The target is a DUF1257 domain-containing protein from Cyanobacteriota.

Target sequence: MSHLSILPTLFRDPETLAATLEAAGLVPLWGGVLQGFAEESQAVVLRVHLQGGGTLGWRRQPDGSLALVGDLQRLSRSRSLQALLARLTRAYAARSAVKDAQLQFEGTAHGPVHLSFSA

Starting minibinder sequence: MDERDEDEFVLEQLLQQRRDALEAVREQLEEALRQLARQGDEDPDPVRIVRNSFRQKREAFKRYLRRAFARA

Folding the sequences together gives this model.
């Protein structure tokens, strides 16, 4: 029996996250609803279907971050899911840093502004 | 999983996410430095931008942790 839980993440930009998911061999799907126990459901901006079953999603939070929606008990018991989250986190952070540097070089920054990472 | 165990797991995951992100940005900075060393430049603008992003991510994550602990 599983239910949906929310795990905060450092992700903020759904396009960067989608690219990160694609590079990891997953198929990002935009929007949708994740179903939990009974009538529990959560609307998400992105979701992926995992090999071996199950779905992970990301929901925009009021602070602008993307929180992970999924079965937190399964995540706590699964080293492979924890390794996947670690891989996504590293790849997202690297992509975000490169994107920030490129925007600064292309003159899209305003004054001495450092574009923020999504954490 | 009861509520206290869930809170501990979430905190551990947040700490792990921070370590992973900082390591990845540091690796990007080191790679950029190696590429620019082959060109003879020292600390050019792209390297400085990535280095500043690393510092800012670290400080933002520290603020996030302080708020999370204050709620506990």
């Amino acid at each position: 029996m599983s239910h949906l839980s929310i795990l905060p993440t450092l992700f903020r930009d759904p396009e960067t996250l989608a690219a990160t998911l694609e590079a990891a061999g997953l198929v990002p799907l935009w929007g949708g609803v994740l179903q939990g126990f009974a009538e529990e459901s959560q609307a998400v901006v992105l979701r992926v279907h995992l090999q071996g079953g199950g779905t992970l999603g990301w929901r925009r939070q009021p602070d602008g971050s993307l929180a992970l929606v999924g079965d937190l008990q399964r995540l706590s018991r699964s080293r492979s899911l924890q390794a996947l989250l670690a891989r996504l986190t590293r790849a997202y952070a690297a992509r975000s840093a490169v994107k920030d540097a490129q925007l600064q070089f292309e003159g899209t920054a305003h004054g001495p502004v450092h574009l923020s990472f999504s954490a | 999983m009861d509520e206290r165990d869930e809170d501990e797991f979430v905190l551990e995951q947040l700490l792990q996410q921070r370590r992973d992100a900082l390591e990845a940005v540091r690796e990007q900075l080191e790679e950029a430095l190696r590429q620019l060393a082959r060109q003879g430049d020292e600390d050019p603008d792209p390297v400085r931008i990535v280095r500043n992003s690393f510092r800012q991510k670290r400080e933002a994550f520290k603020r996030y942790l302080r708020r999370a602990f204050a709620r506990a």

All the structures and effects that follow are predicted by a model, and none has been checked by experiment.

We begin with two edits to the binder, L14H and P46L, and the variant ranks worse. In the starting design, L14 on the first helix lies against the target's P8, and P46 on the second lies against the target's F105. The model cannot place the variant with confidence, so either nonpolar contact may have suffered. The starting sequence remains our working design.

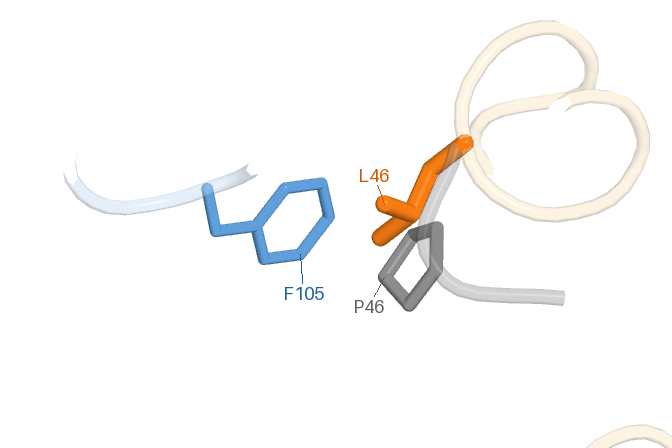
P46L near the target's F105, with the variant overlaid on the earlier pose; in the close-ups, the old side chain is gray, the new one orange and target residues blue. Each close-up shows one of several predicted models, with close polar atoms joined by dashes; some don't hold up in repeat predictions, and the text doesn't count them.

Now take L14F on its own. Computed binding goes down. Phenylalanine keeps the hydrophobic character of the leucine that touches the target's P8, yet no reliable pose emerges. Perhaps a rigid ring fits this spot less well than leucine does.

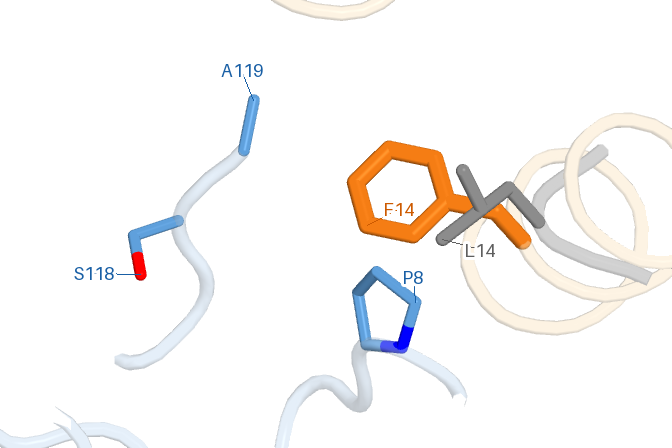
L14F with the target's P8, S118 and A119.

F54K, on the second helix, gives a poorer predicted binder. F54 has no steady hold on the target here, and the variant's placement is uncertain, so contacts do not explain the result. A charge in place of a hydrophobic ring could disturb the binder's own packing.

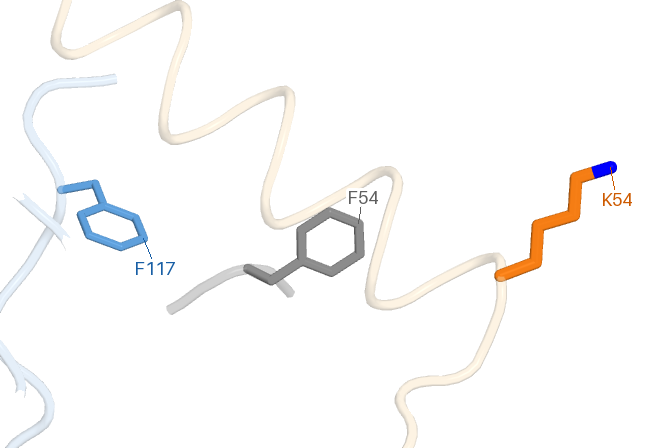
F54K near the target's F117, with the variant overlaid on the earlier pose.

The next variant combines E6N, A24F and K57T, and it is predicted to weaken binding. The binder's E6 rests on the target's L72 and its A24 on the target's R90, while K57 has no consistent partner. A large ring replacing alanine might crowd the target helix, but with three edits and no dependable pose, we cannot assign the blame.

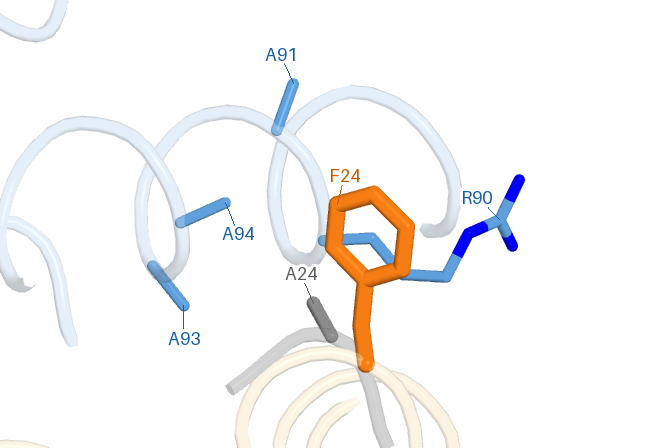
A24F with the target's R90, A91, A93 and A94.

With F9Y and A21L together, the design ranks worse. The binder's F9 sits against the target's L72, L75 and S76, while A21 only grazes the target's L10, T89 and A93. One edit adds a hydroxyl beside leucines and the other adds bulk close to the target. Either could be unwelcome, and the model settles on no clear arrangement.

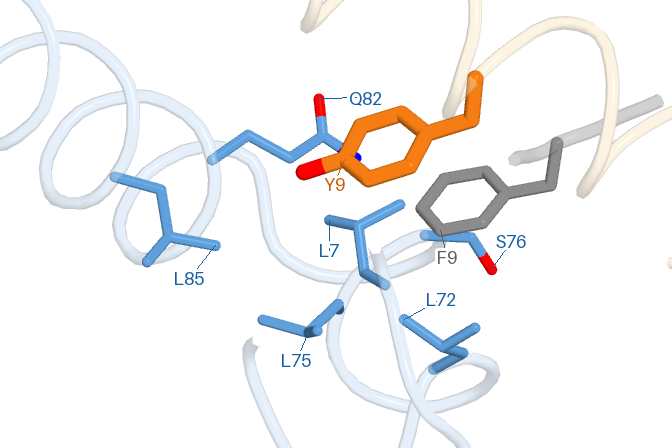
F9Y with the target's L7, L72, L75, S76, Q82 and L85.

R55G is predicted to be damaging. The binder's R55 makes no lasting contact with the target, and the variant cannot be positioned reliably. Glycine tends to destabilize helices, so the cost may lie within the binder's second helix.

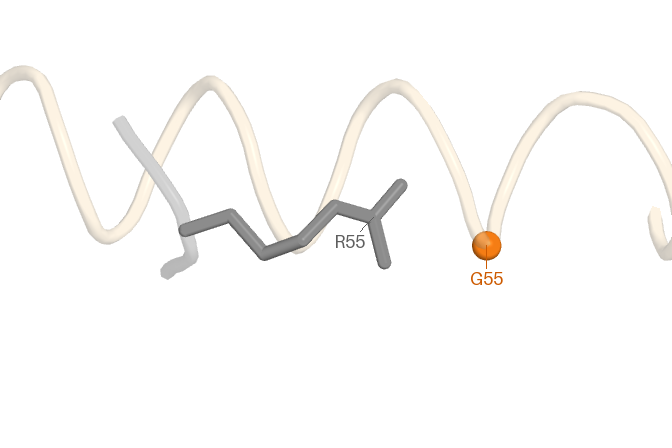
R55G, overlaid on the earlier pose, with no target residue close enough to draw.

Next come Q13M and A24G, both on the first helix, and computed binding goes up sharply. Q13 only brushes the target's L7, Q82 and L85, whereas methionine packs against L7, a natural partner for a flexible, nonpolar side chain. At position 24, alanine's contact with the target's R90 gives way to glycine's faint touch on R90 and A94, and the binder shifts its pose. Better packing, more room for the helix, or both could account for the gain. This variant becomes the working design.

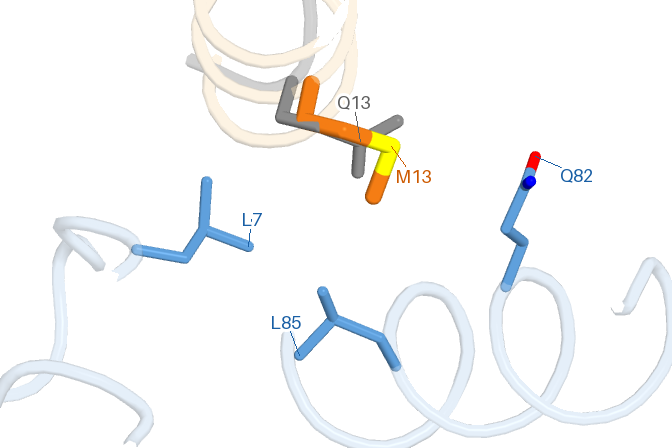
Q13M with the target's L7, Q82 and L85.

What about M13W at that same position? It ranks worse than the working design. Tryptophan keeps the contact with the target's L7, reaches L68, L75 and L85, and hydrogen bonds to the backbone of P8. But the pose moves, and the binder's Q17 loses its own bond to that backbone and its packing on the target's T9, while gaining a bond to T89. The larger ring seems to win its contacts at a neighbor's expense, so we keep methionine.

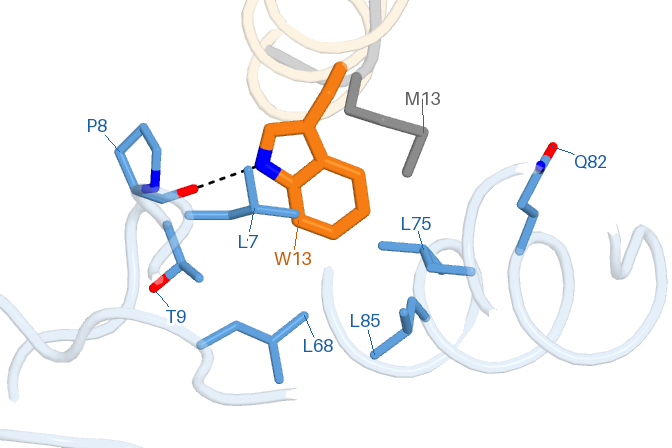
M13W with the target's L7, P8, T9, L68, L75, Q82 and L85.

Pairing F9V with L36M makes a much poorer predicted binder. F9 lies on the target's L75 and S76, but the shorter valine scarcely reaches L72 and S76. Toward the other end of the first helix, L36 leans on the target's L115, and methionine fails to hold that contact. The binder shifts, and its M1 leaves the target's Q73. Both edited sites lose packing, so either may contribute.

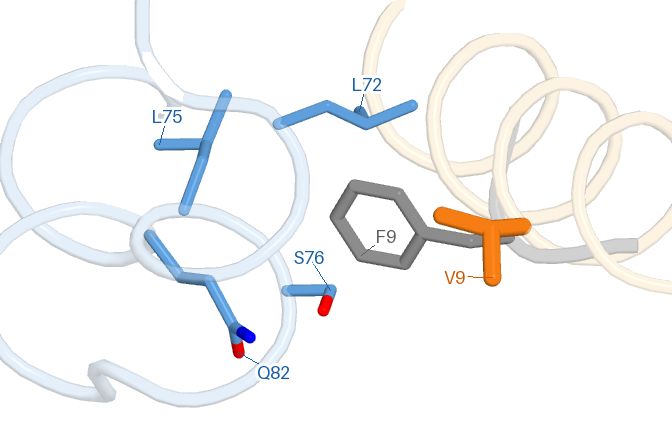
F9V with the target's L72, L75, S76 and Q82.

F9N alone is predicted to weaken binding greatly. A small polar amide replaces the ring that covers the target's L75 and S76, and the model no longer finds a convincing pose. Because this edit stands alone, it is good evidence that the binder's position 9 matters, probably through its broad nonpolar surface.

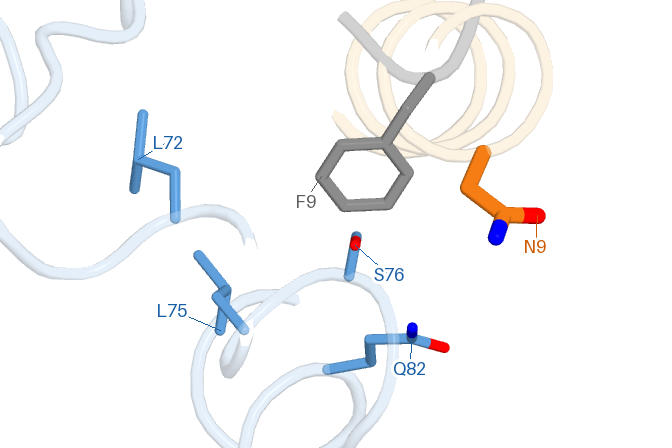
F9N with the target's L72, L75, S76 and Q82.

With A37Y, late in the first helix, computed binding goes down. Neither alanine nor tyrosine keeps a steady contact with the target. The pose does shift, but the contacts offer no explanation for the loss.

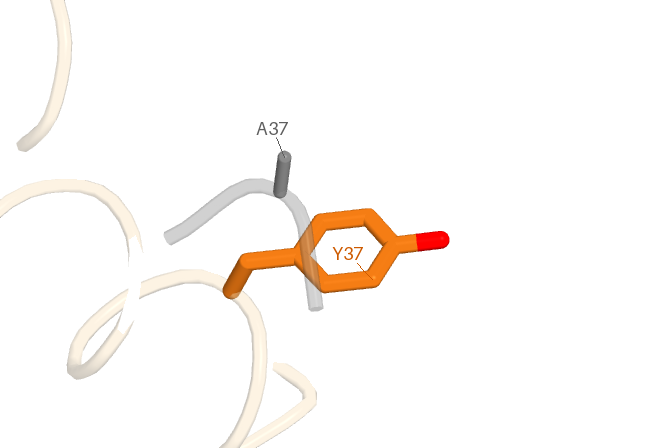
A37Y, with no target residue close enough to draw.

E6D and Q17F together rank far worse. In the working design, E6 touches the target's L72, while Q17 hydrogen bonds to the backbone of the target's P8 and lies along T9 and L10. Aspartate shortens the reach at position 6, and phenylalanine's side chain cannot make glutamine's bond. Losing that bond is a plausible cause, though the edits come together and the variant's pose is unresolved.

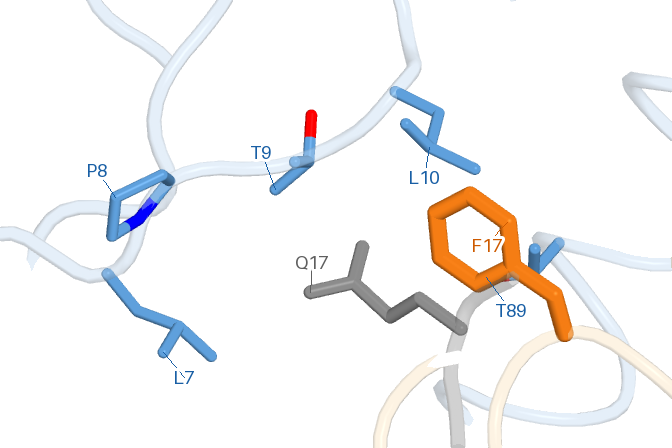
Q17F with the target's L7, P8, T9, L10 and T89, with the variant overlaid on the earlier pose.

On the second helix, F61I is predicted to be strongly advantageous. F61 has no steady target contact, and isoleucine only skims the target's L10, so look at what happens elsewhere. The binder's S53 now packs on the target's A101 and hydrogen bonds to its backbone, and Q17 gains the target's T89, although V25 lets go of the target's A97. The smaller side chain may let the helices settle more snugly against the target. We carry F61I into the working design.

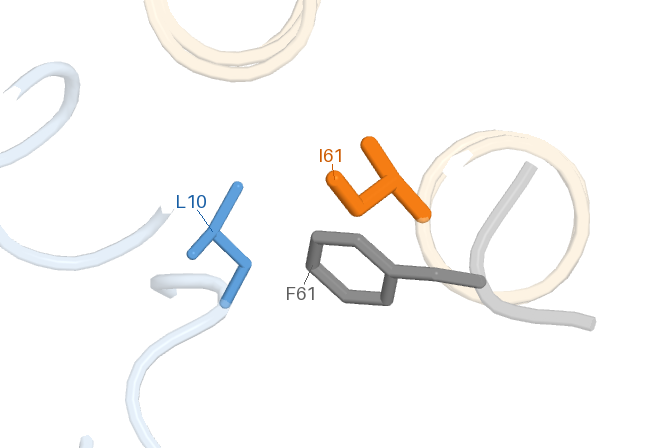
F61I near the target's L10, with the old binder overlaid on the new pose.

D41H, in the loop between the helices, is predicted to be tolerated, ranking about the same. Aspartate has no regular partner, while histidine rests on the target's V113. The binder's Q39 and F54 pick up the target's H114 and A101, respectively, but its Q35 and Q56 lose hydrogen bonds to the target's S116 and Q104. The gains and losses may simply cancel, and the working design stays as it is.

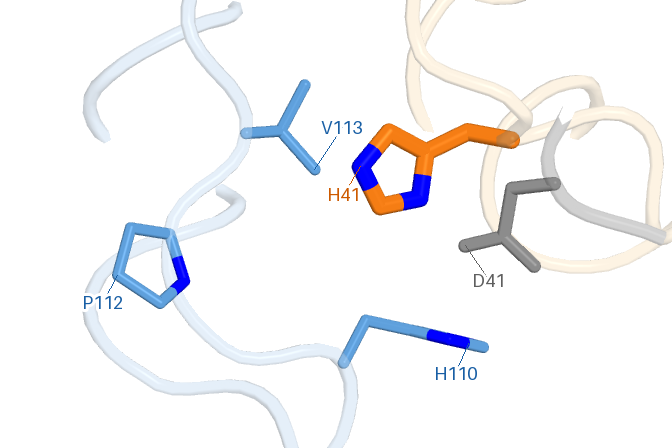
D41H with the target's H110, P112 and V113.

Now consider A32E, F54L and Y64N together. Computed binding falls steeply. The binder's Y64 hydrogen bonds to the backbone of the target's T9 and lies across T9, L10 and S65, while asparagine makes only glancing contact with L10 and R12. F54 by now rests on the target's A97, a contact leucine loses. Glutamate at position 32 brings a charge near the target's L115, S116 and F117 with little contact, and nearby Q35 loses its bond to the S116 backbone. Shrinking both aromatic residues probably hurts, but the three effects cannot be separated.

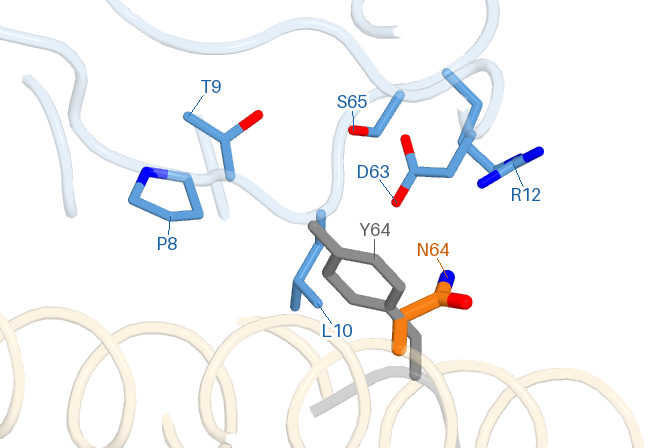
Y64N with the target's P8, T9, L10, R12, D63 and S65.

The variant with F9I and Q28L is a far poorer predicted binder. Isoleucine touches the target's L72, Q73 and S76, but misses L75, which phenylalanine covers. Leucine at position 28 keeps the target's A94 and V98, yet gives up glutamine's contact with F117 and its hydrogen bond to the S116 backbone. The pose shifts too. It appears that hydrophobicity alone is not enough where ring shape or a polar tip is in use, though neither edit is isolated.

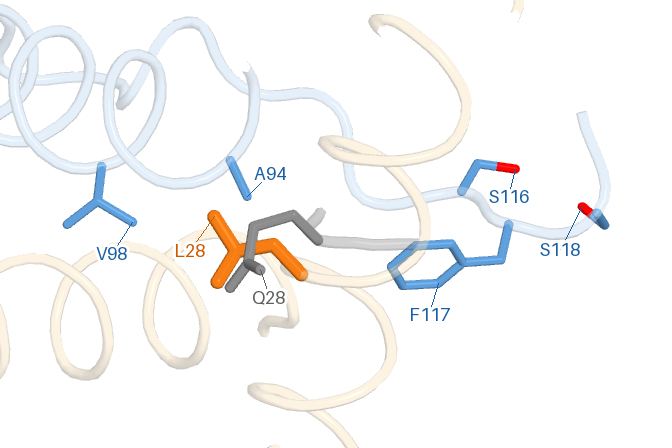
Q28L with the target's A94, V98, S116, F117 and S118.

Combining D41H, P46N and Y64W is predicted to strengthen binding. Histidine gives the binder's loop a footing on the target's P112 and V113. Asparagine keeps proline's contact with the target's F105 and adds a hydrogen bond to H110. Tryptophan preserves tyrosine's bond to the target's T9 backbone and its packing on T9 and L10, though not on S65. Elsewhere, the binder's Q28 gains a bond to the target's S118 backbone while releasing V98. Since D41H alone makes little difference, the gain presumably needs at least one of the other edits. All three enter the working design.

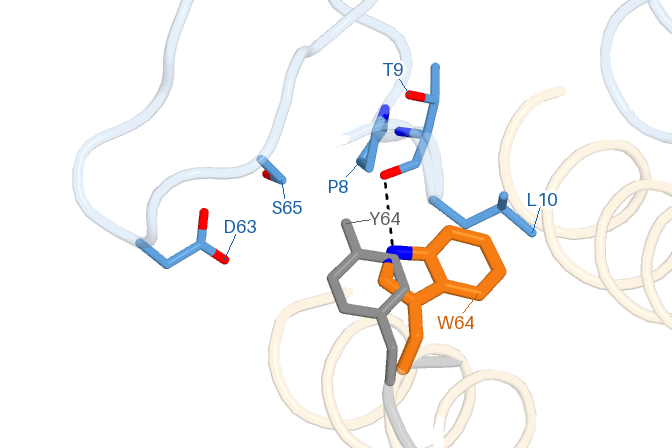
Y64W with the target's P8, T9, L10, D63 and S65.

That is the best design overall. It carries Q13M, A24G, D41H, P46N, F61I and Y64W, ranks far better than the start, and has a confidently predicted interface.

Final sequence: MDERDEDEFVLEMLLQQRRDALEGVREQLEEALRQLARQGHEDPDNVRIVRNSFRQKREAIKRWLRRAFARA

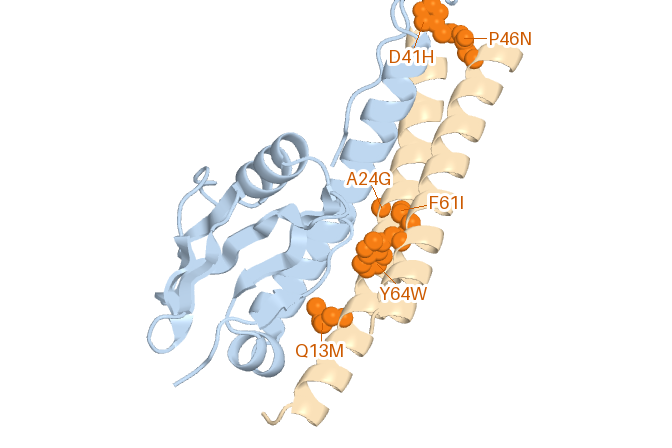
The final complex, with the target in pale blue, the binder in pale orange and the side chains that differ from the start as orange spheres.

So what does this target want from a binder? Along the first helix, the predictions favor well-fitted nonpolar side chains: phenylalanine at position 9 against the target's L75 and S76, methionine at 13 against L7, leucine at 14 against P8, and leucine at 36 against V113 and L115. They also favor glutamines that can reach exposed target backbone, with Q17 bonding to P8 and L10, and Q28, Q35 and Q39 bonding to S118, S116 and H114. Position 24 stays small, although glycine is only seen together with M13.

On the second helix, the favored design has isoleucine at 61, phenylalanine at 54 over the target's A97 and A101, and an aromatic hydrogen-bond donor at 64 beside T9 and L10. Polar partners complete the modelled interface, with the binder's N46 bonding to the target's H110, S53 to the A101 backbone, and K57 and R71 forming salt bridges with the target's D100 and D63.

The predictions argue against a small polar residue at binder position 9, larger rings at 13, 14 or 37, lysine at 54 and glycine at 55. With less certainty, because those edits come in groups, they also discourage aliphatic residues at 9, shrinking the ring at 64, and trading the glutamines at 17 or 28 for hydrophobic side chains. Throughout, they favor added packing that leaves the hydrogen bonds to the target's backbone in place.